Interviewer: What is the target?

Designer: A response regulator transcription factor from Gammaproteobacteria, possibly just one domain of it.

Interviewer: The target sequence is MATIHLLDDDTAVTNACAFLLESLGYDVKCWTQGADFLAQASLYQAGVVLLDMRMPVLDGQGVHDALRQCGSTLAVVFLTGHGDVPMAVEQMKRGAVDFLQKPVEAAHEKRESVSR

The starting design, a 94-residue minibinder, is SSSLSLFQRQIISRVARIFFALMLQATGDSEEIREIFYEFYEKGYSEENLRELVRKLRSFRKRMKKKYPDSMPEISKTINALASPEFRSLFKPQ

Predicted complex (target, then binder):
Amino acid sequence: MATIHLLDDDTAVTNACAFLLESLGYDVKCWTQGADFLAQASLYQAGVVLLDMRMPVLDGQGVHDALRQCGSTLAVVFLTGHGDVPMAVEQMKRGAVDFLQKPVEAAHEKRESVSR
Amino acid sequence: SSSLSLFQRQIISRVARIFFALMLQATGDSEEIREIFYEFYEKGYSEENLRELVRKLRSFRKRMKKKYPDSMPEISKTINALASPEFRSLFKPQ
Repeated sequence: MATIHLLDDDTAVTNACAFLLESLGYDVKCWTQGADFLAQASLYQAGVVLLDMRMPVLDGQGVHDALRQCGSTLAVVFLTGHGDVPMAVEQMKRGAVDFLQKPVEAAHEKRESVSR
Repeated sequence: SSSLSLFQRQIISRVARIFFALMLQATGDSEEIREIFYEFYEKGYSEENLRELVRKLRSFRKRMKKKYPDSMPEISKTINALASPEFRSLFKPQ
């Protein structure tokens, strides 16, 4: 089962998201510091991490770089703003979700190379 | 003429992005899944647009059942979460 990591220093919003996701049957862990996340989270199991790019000290880009360097299997979701985000769609098209390792099974499932 | 609060929009944005990532993970980064979610974000957060998102994802699931047999449980769980009363309630103006 995939684990959802919420890496965001806005605890009111993050707690509400976690409560909702947990009520829907998801395993959720919340982090307010990128260093704590990198030191303590299970980085090589199936999961998703939501990164707030504006966290203090070690920002979301720093966390993302560290995850890439260690070959984490987590899918990375970027938050690029708070509140009113009219530009979010265009940023989403530019890679708002990043896979640090390509999801292989679904892409290869029906590759019967032998044609008739 | 009702509108969603900032708090509702913040939760919807985060949770919908997580569901988007889960769907991409389950479908090997499907371009069709990207297009379905991009349209949802482009149109904005309303009950009508959520219903359309769910409809498109259910149609995708029906057409792609044999392509993603090992991922069908996760695909279905994500669609059910998007369709849930808990998530839908966030789209009701305060």

Where does it sit?

Designer: Its first helix lies along a largely hydrophobic site formed by a target helix, including V13, C17 and L21, and strands bearing I4, V48 and L50. The structures and outcomes here are all model predictions, untested by experiment. Each trial changes the binder and is compared with the template, the best design so far.

Interviewer: Would you keep the Y68->H variant or drop it?

Designer: Either way; predicted binding doesn't shift, so the template stays. This loop tyrosine only grazes target E109, and histidine only grazes target E105, so little seems to be at stake.

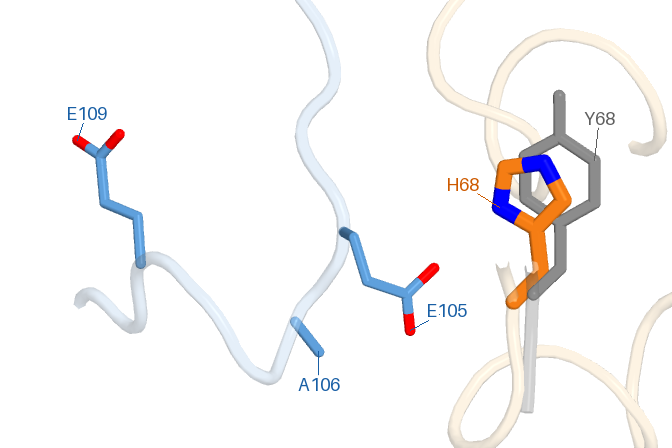
Y68->H near target E105, A106 and E109, with the old side chain gray, the new one orange and target residues blue. Here and below, any dashes link polar atoms that lie close in one sampled model; a bond that most other predictions lack is treated as absent in the text.

Interviewer: Does binding survive K77->E intact?

Designer: Yes, and it is predicted to improve, making this the template. In helix 4, lysine hydrogen-bonds to the backbone of target G25 and rests against target Y26; glutamate keeps only the Y26 contact. The pose shifts: binder R34 gains a hydrogen bond to the target's V97 backbone, binder R17 loses one to the F78 backbone, and binder Y38 leaves target M92 and K93. The benefit may come from this repositioning, since the local contacts don't explain it.

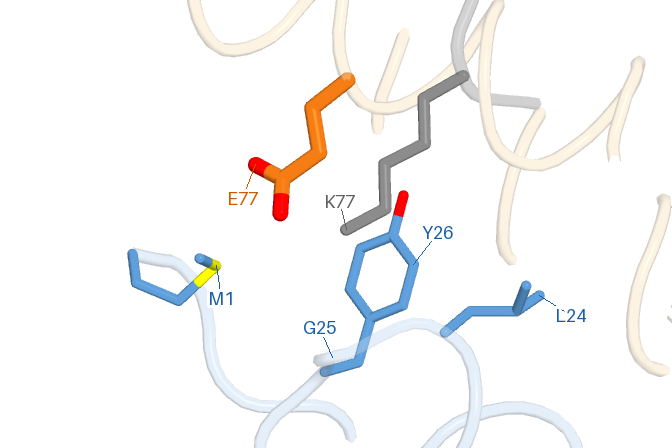
K77->E beside target L24, G25 and Y26.

Interviewer: How would you describe the impact of I18->F on binding?

Designer: Strongly negative, most likely. The isoleucine in helix 1 nestles against target I4 and L50, whereas with phenylalanine the binder finds no reliable placement. A rigid aromatic ring may fit this hydrophobic spot poorly.

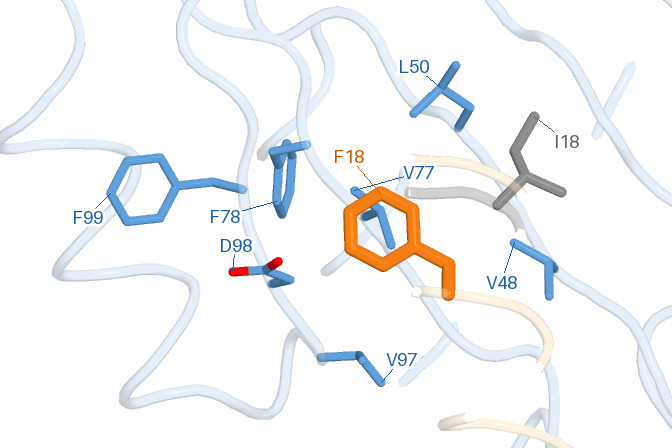
I18->F laid onto the template's pose, near target V48, L50 and V77.

Interviewer: Is the Y38->K variant an upgrade or a downgrade?

Designer: A large predicted downgrade. In the template, this helix 2 tyrosine lies against target D98 and hydrogen-bonds to it. Lysine might seem a natural partner for aspartate, but it makes no lasting contact and the binder sits differently. The ring's broad surface probably matters here.

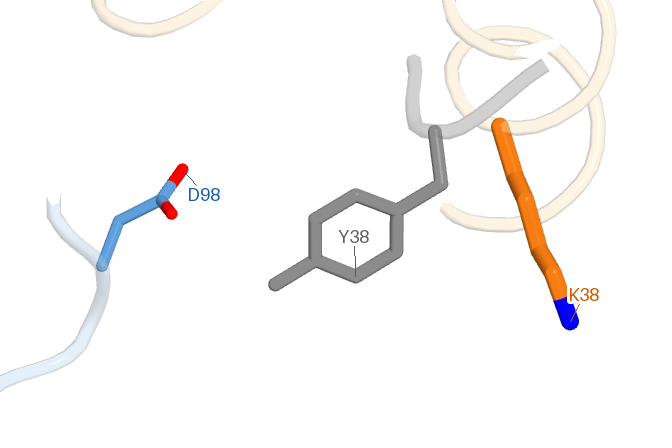
Y38->K with target D98.

Interviewer: Is this binder improved by F20->K?

Designer: It appears so in the predictions, and this becomes the template, with E77 carried along. Phenylalanine in helix 1 merely leans on target D98. Lysine keeps that contact and adds a salt bridge to it, plus a hydrogen bond to the backbone of target R116. Binder R17 also reaches target D98 and the S115 backbone, and binder E31 pairs with target R116, although binder V15 loses target L21. A positive charge plausibly suits this acidic neighbor better than a nonpolar ring does.

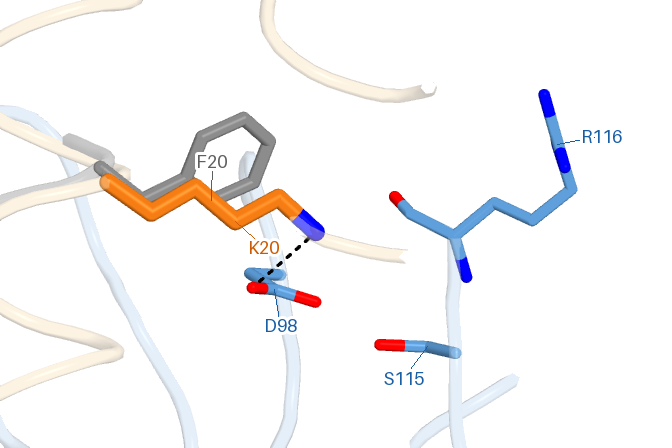
F20->K with target D98, S115 and R116.

Interviewer: Which way does binding move with E86->Q?

Designer: Sharply downward, by prediction. The glutamate in helix 5 touches target L24, while glutamine holds no steady contact. The pose shifts, binder R17 loses target D98 and S115, and binder K20 loses its backbone bond to target R116. It is unclear why so modest a substitution reaches so far.

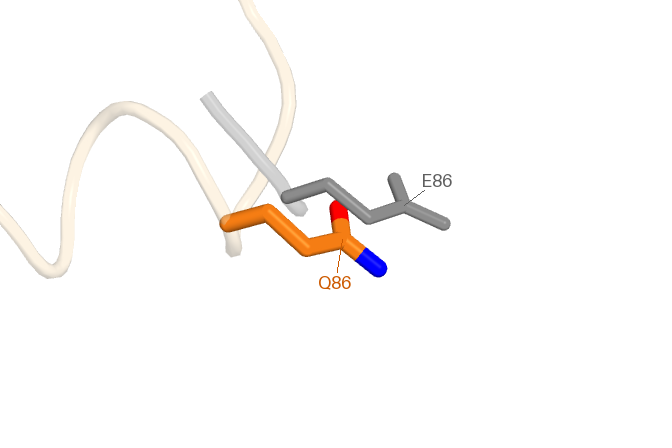
E86->Q, with the template laid onto the new pose and no target residue close enough to draw.

Interviewer: Keep or drop S84->R?

Designer: Either way; computed binding holds level, and the template keeps serine. That loop residue just brushes target L24. The longer arginine settles against it, as do binder F19 and A81, and binder V15 regains target L21. More contact evidently doesn't guarantee a better design.

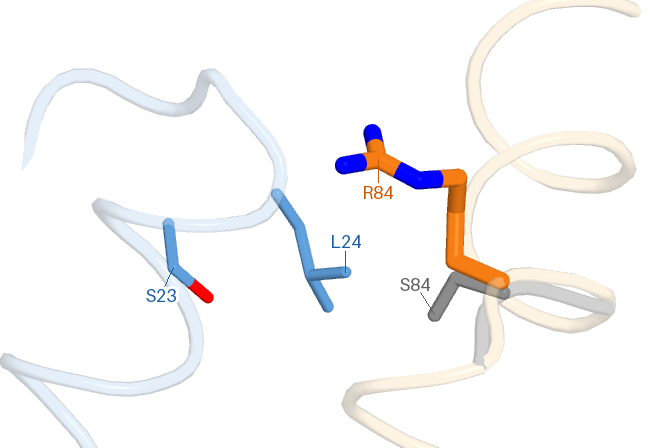
S84->R beside target S23 and L24.

Interviewer: Does binding come through L22->E intact?

Designer: Yes, intact in the model, though no better. Leucine in helix 1 touches target Y26 and V48; glutamate retains only V48. Among other adjustments, binder Q25 trades target A46 and T73 for A75, and binder K20 bonds to the target's S115 backbone. Tolerating a charge suggests that position 22 is not tightly buried.

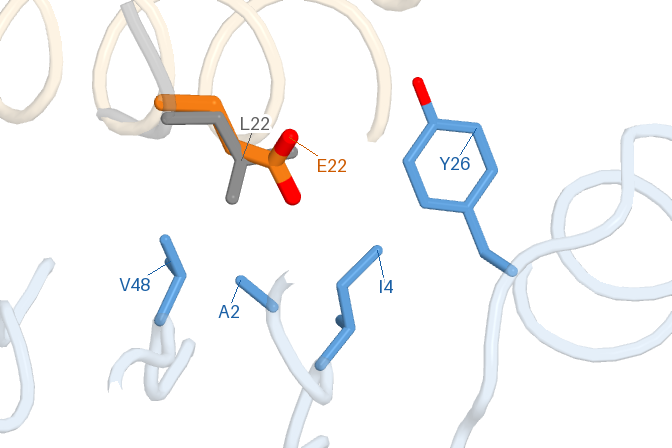
L22->E near target I4, Y26 and V48.

Interviewer: And the impact of L22->M?

Designer: Negligible, most likely, so leucine stays. The flexible methionine keeps target Y26 and swaps V48 for I4. Binder E77 picks up target M1, while binder Q25 loses target A46. One hydrophobic contact seems to stand in for another.

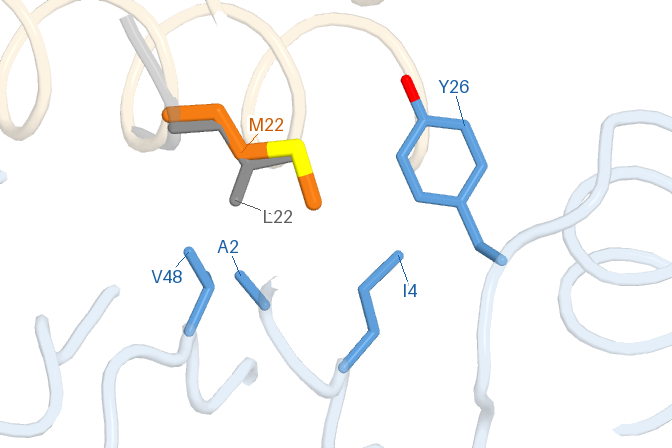
L22->M among target A2, I4, Y26 and V48.

Interviewer: Is E86->G an upgrade or a downgrade?

Designer: A steep downgrade in the prediction, with no trustworthy pose. Glycine removes the side chain that meets target L24 and can also loosen a helix. Either could contribute, though glutamine fares badly too, so simply having a side chain is not enough.

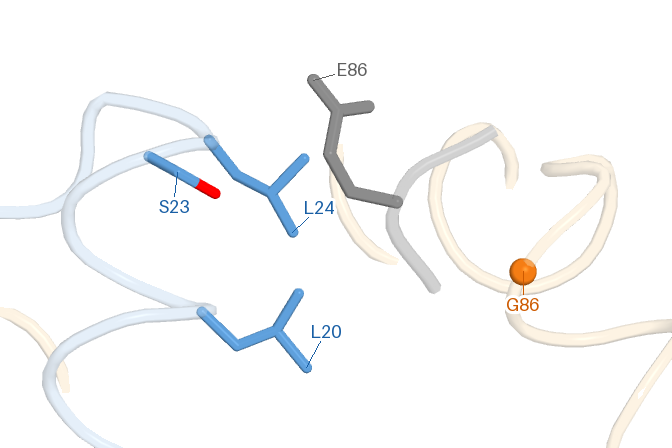
E86->G laid onto the template's pose, near target L20, S23 and L24.

Interviewer: Does R9->K improve the binder?

Designer: It appears not; predicted binding is much the same. The helix 1 arginine hydrogen-bonds to the backbone of target V104, whereas lysine rests against target P103. With the positive charge preserved, that particular bond looks dispensable.

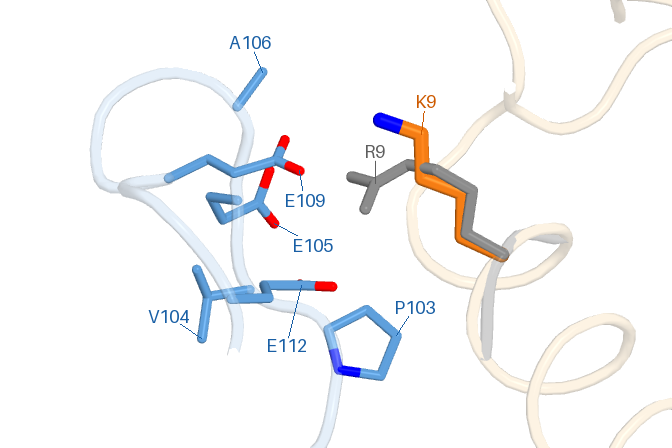
R9->K near target P103, V104 and E105.

Interviewer: In which direction does E86->H move binding?

Designer: Neither, according to the model, so glutamate remains. Histidine touches target L24 just as glutamate does. A negative charge therefore seems unnecessary, and the L24 contact is what the tolerated residues share. The contacts don't reveal why histidine holds it and glutamine doesn't.

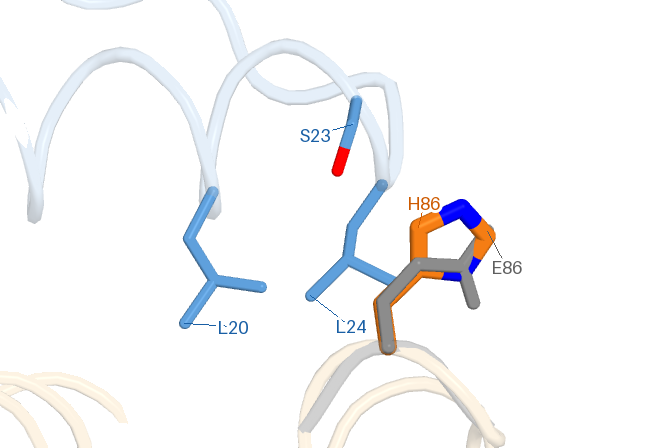
E86->H beside target L20, S23 and L24.

Interviewer: Would you keep I18->Y or drop it?

Designer: Drop it; predicted binding suffers. Tyrosine retains isoleucine's contacts with target I4 and L50 and spreads onto L21, Y26 and V48. Binder S13 and V15 gain contacts too. But binder L22 loses target Y26, and binder R17 and K20 lose their backbone bonds to target S115 and R116. The setback is smaller than with phenylalanine, yet both suggest that a bulky ring here disturbs the wider fit.

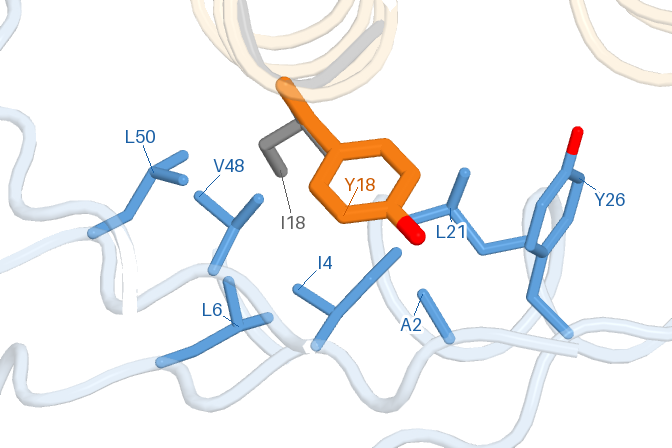
I18->Y among target I4, L21, Y26, V48 and L50.

Interviewer: Does binding survive Y45->E?

Designer: Yes, it is predicted to stay level, so the template stands. Neither residue at this loop position contacts the target consistently. The salt bridges from binder R14 to target D8 and binder E31 to target R116 disappear, suggesting that those pairings aren't essential.

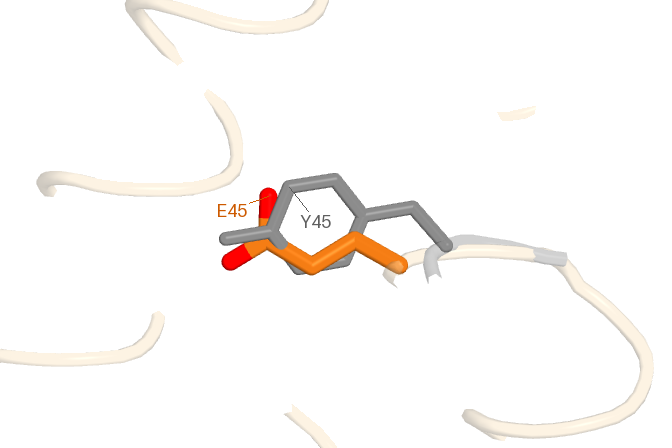
Y45->E, with no target residue close enough to draw.

Interviewer: What impact does Y41->W have?

Designer: Little to none, most likely, and it isn't adopted. The helix 2 tyrosine lies against target V114, a contact the larger tryptophan doesn't sustain. Binder R14 gains target L100, while binder R17 loses a bond to the target's F99 backbone. The V114 contact seems to contribute little.

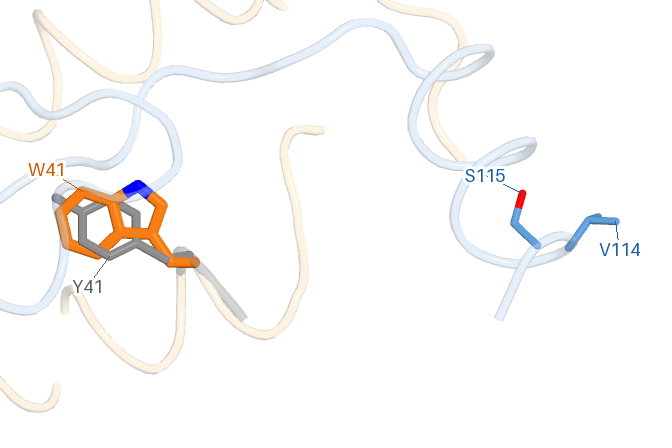
Y41->W near target V114 and S115.

Interviewer: Is Y38->W an upgrade or a downgrade?

Designer: Neither; the prediction is a sideways move, and tyrosine stays. In the current template it touches target V114 and R116, and tryptophan keeps R116. Given lysine's poor showing in the earlier template, an aromatic surface may matter more than tyrosine's hydroxyl.

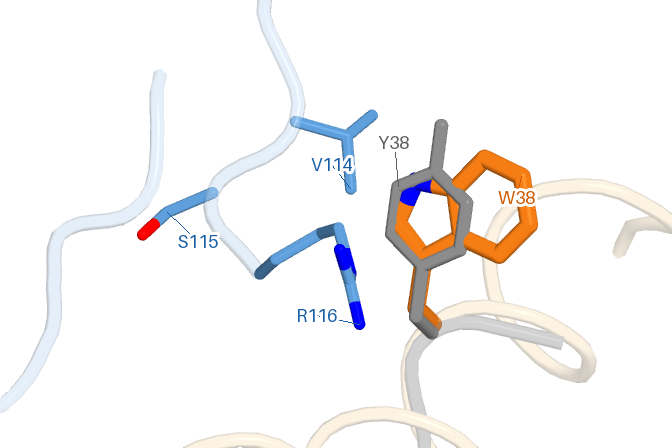
Y38->W with target V114, S115 and R116.

Interviewer: Is the binder improved by E35->Y?

Designer: It appears not; predicted binding worsens greatly, and no dependable pose emerges. This helix 2 glutamate only skims target R116. Losing a negative charge near that arginine, or adding bulk, might hurt, but so faint a contact doesn't explain the size of the drop.

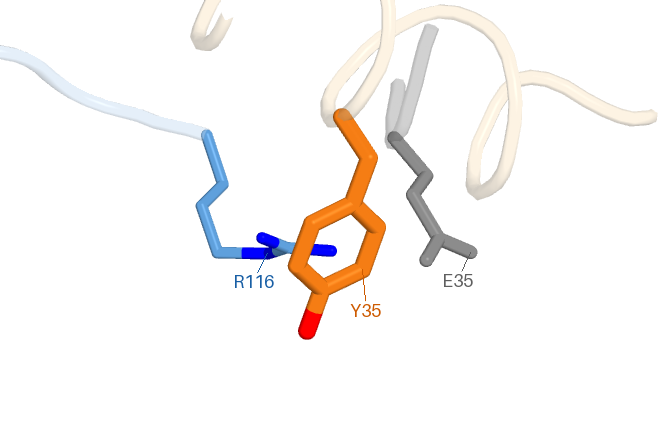
E35->Y laid onto the template's pose, near target R116.

Interviewer: Which design comes out best overall?

Designer: The one carrying K77->E/F20->K. It is predicted to bind far better than the start, and its interface is modelled with confidence.

Its sequence is SSSLSLFQRQIISRVARIFKALMLQATGDSEEIREIFYEFYEKGYSEENLRELVRKLRSFRKRMKKKYPDSMPEISETINALASPEFRSLFKPQ

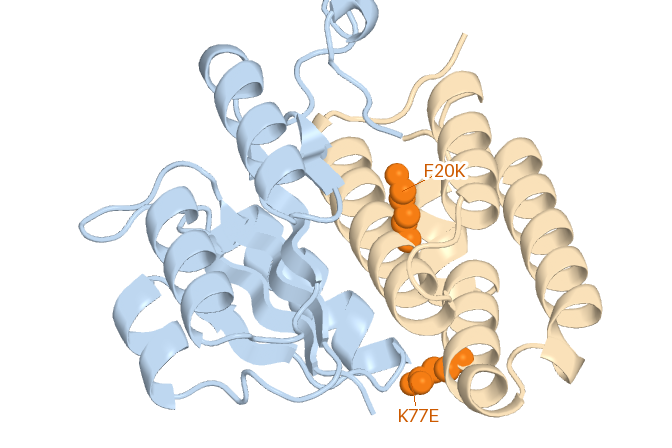
The final complex, with the target pale blue, the binder pale orange and the changed side chains, K20 and E77, as orange spheres.

Interviewer: So what does this target want from a binder?

Designer: The predictions favor a first helix that lays hydrophobic side chains along the target's helix and strands. Binder F7, I11, V15 and F19 supply much of that surface, though they go unvaried here, and isoleucine at 18 suits target I4 and L50. They also favor positive charge facing target D98, from binder K20 alongside R17, with hydrogen bonds to the backbone of the target's tail.

Around that core, the model prefers an aromatic ring at binder position 38, glutamate over lysine at 77, and glutamate or histidine at 86 against target L24. Binder positions 9, 22, 41, 45, 68 and 84 accept the substitutions tried without predicted gain. The changes to avoid are aromatic rings at 18, tyrosine at 35, lysine at 38, and glutamine or glycine at 86.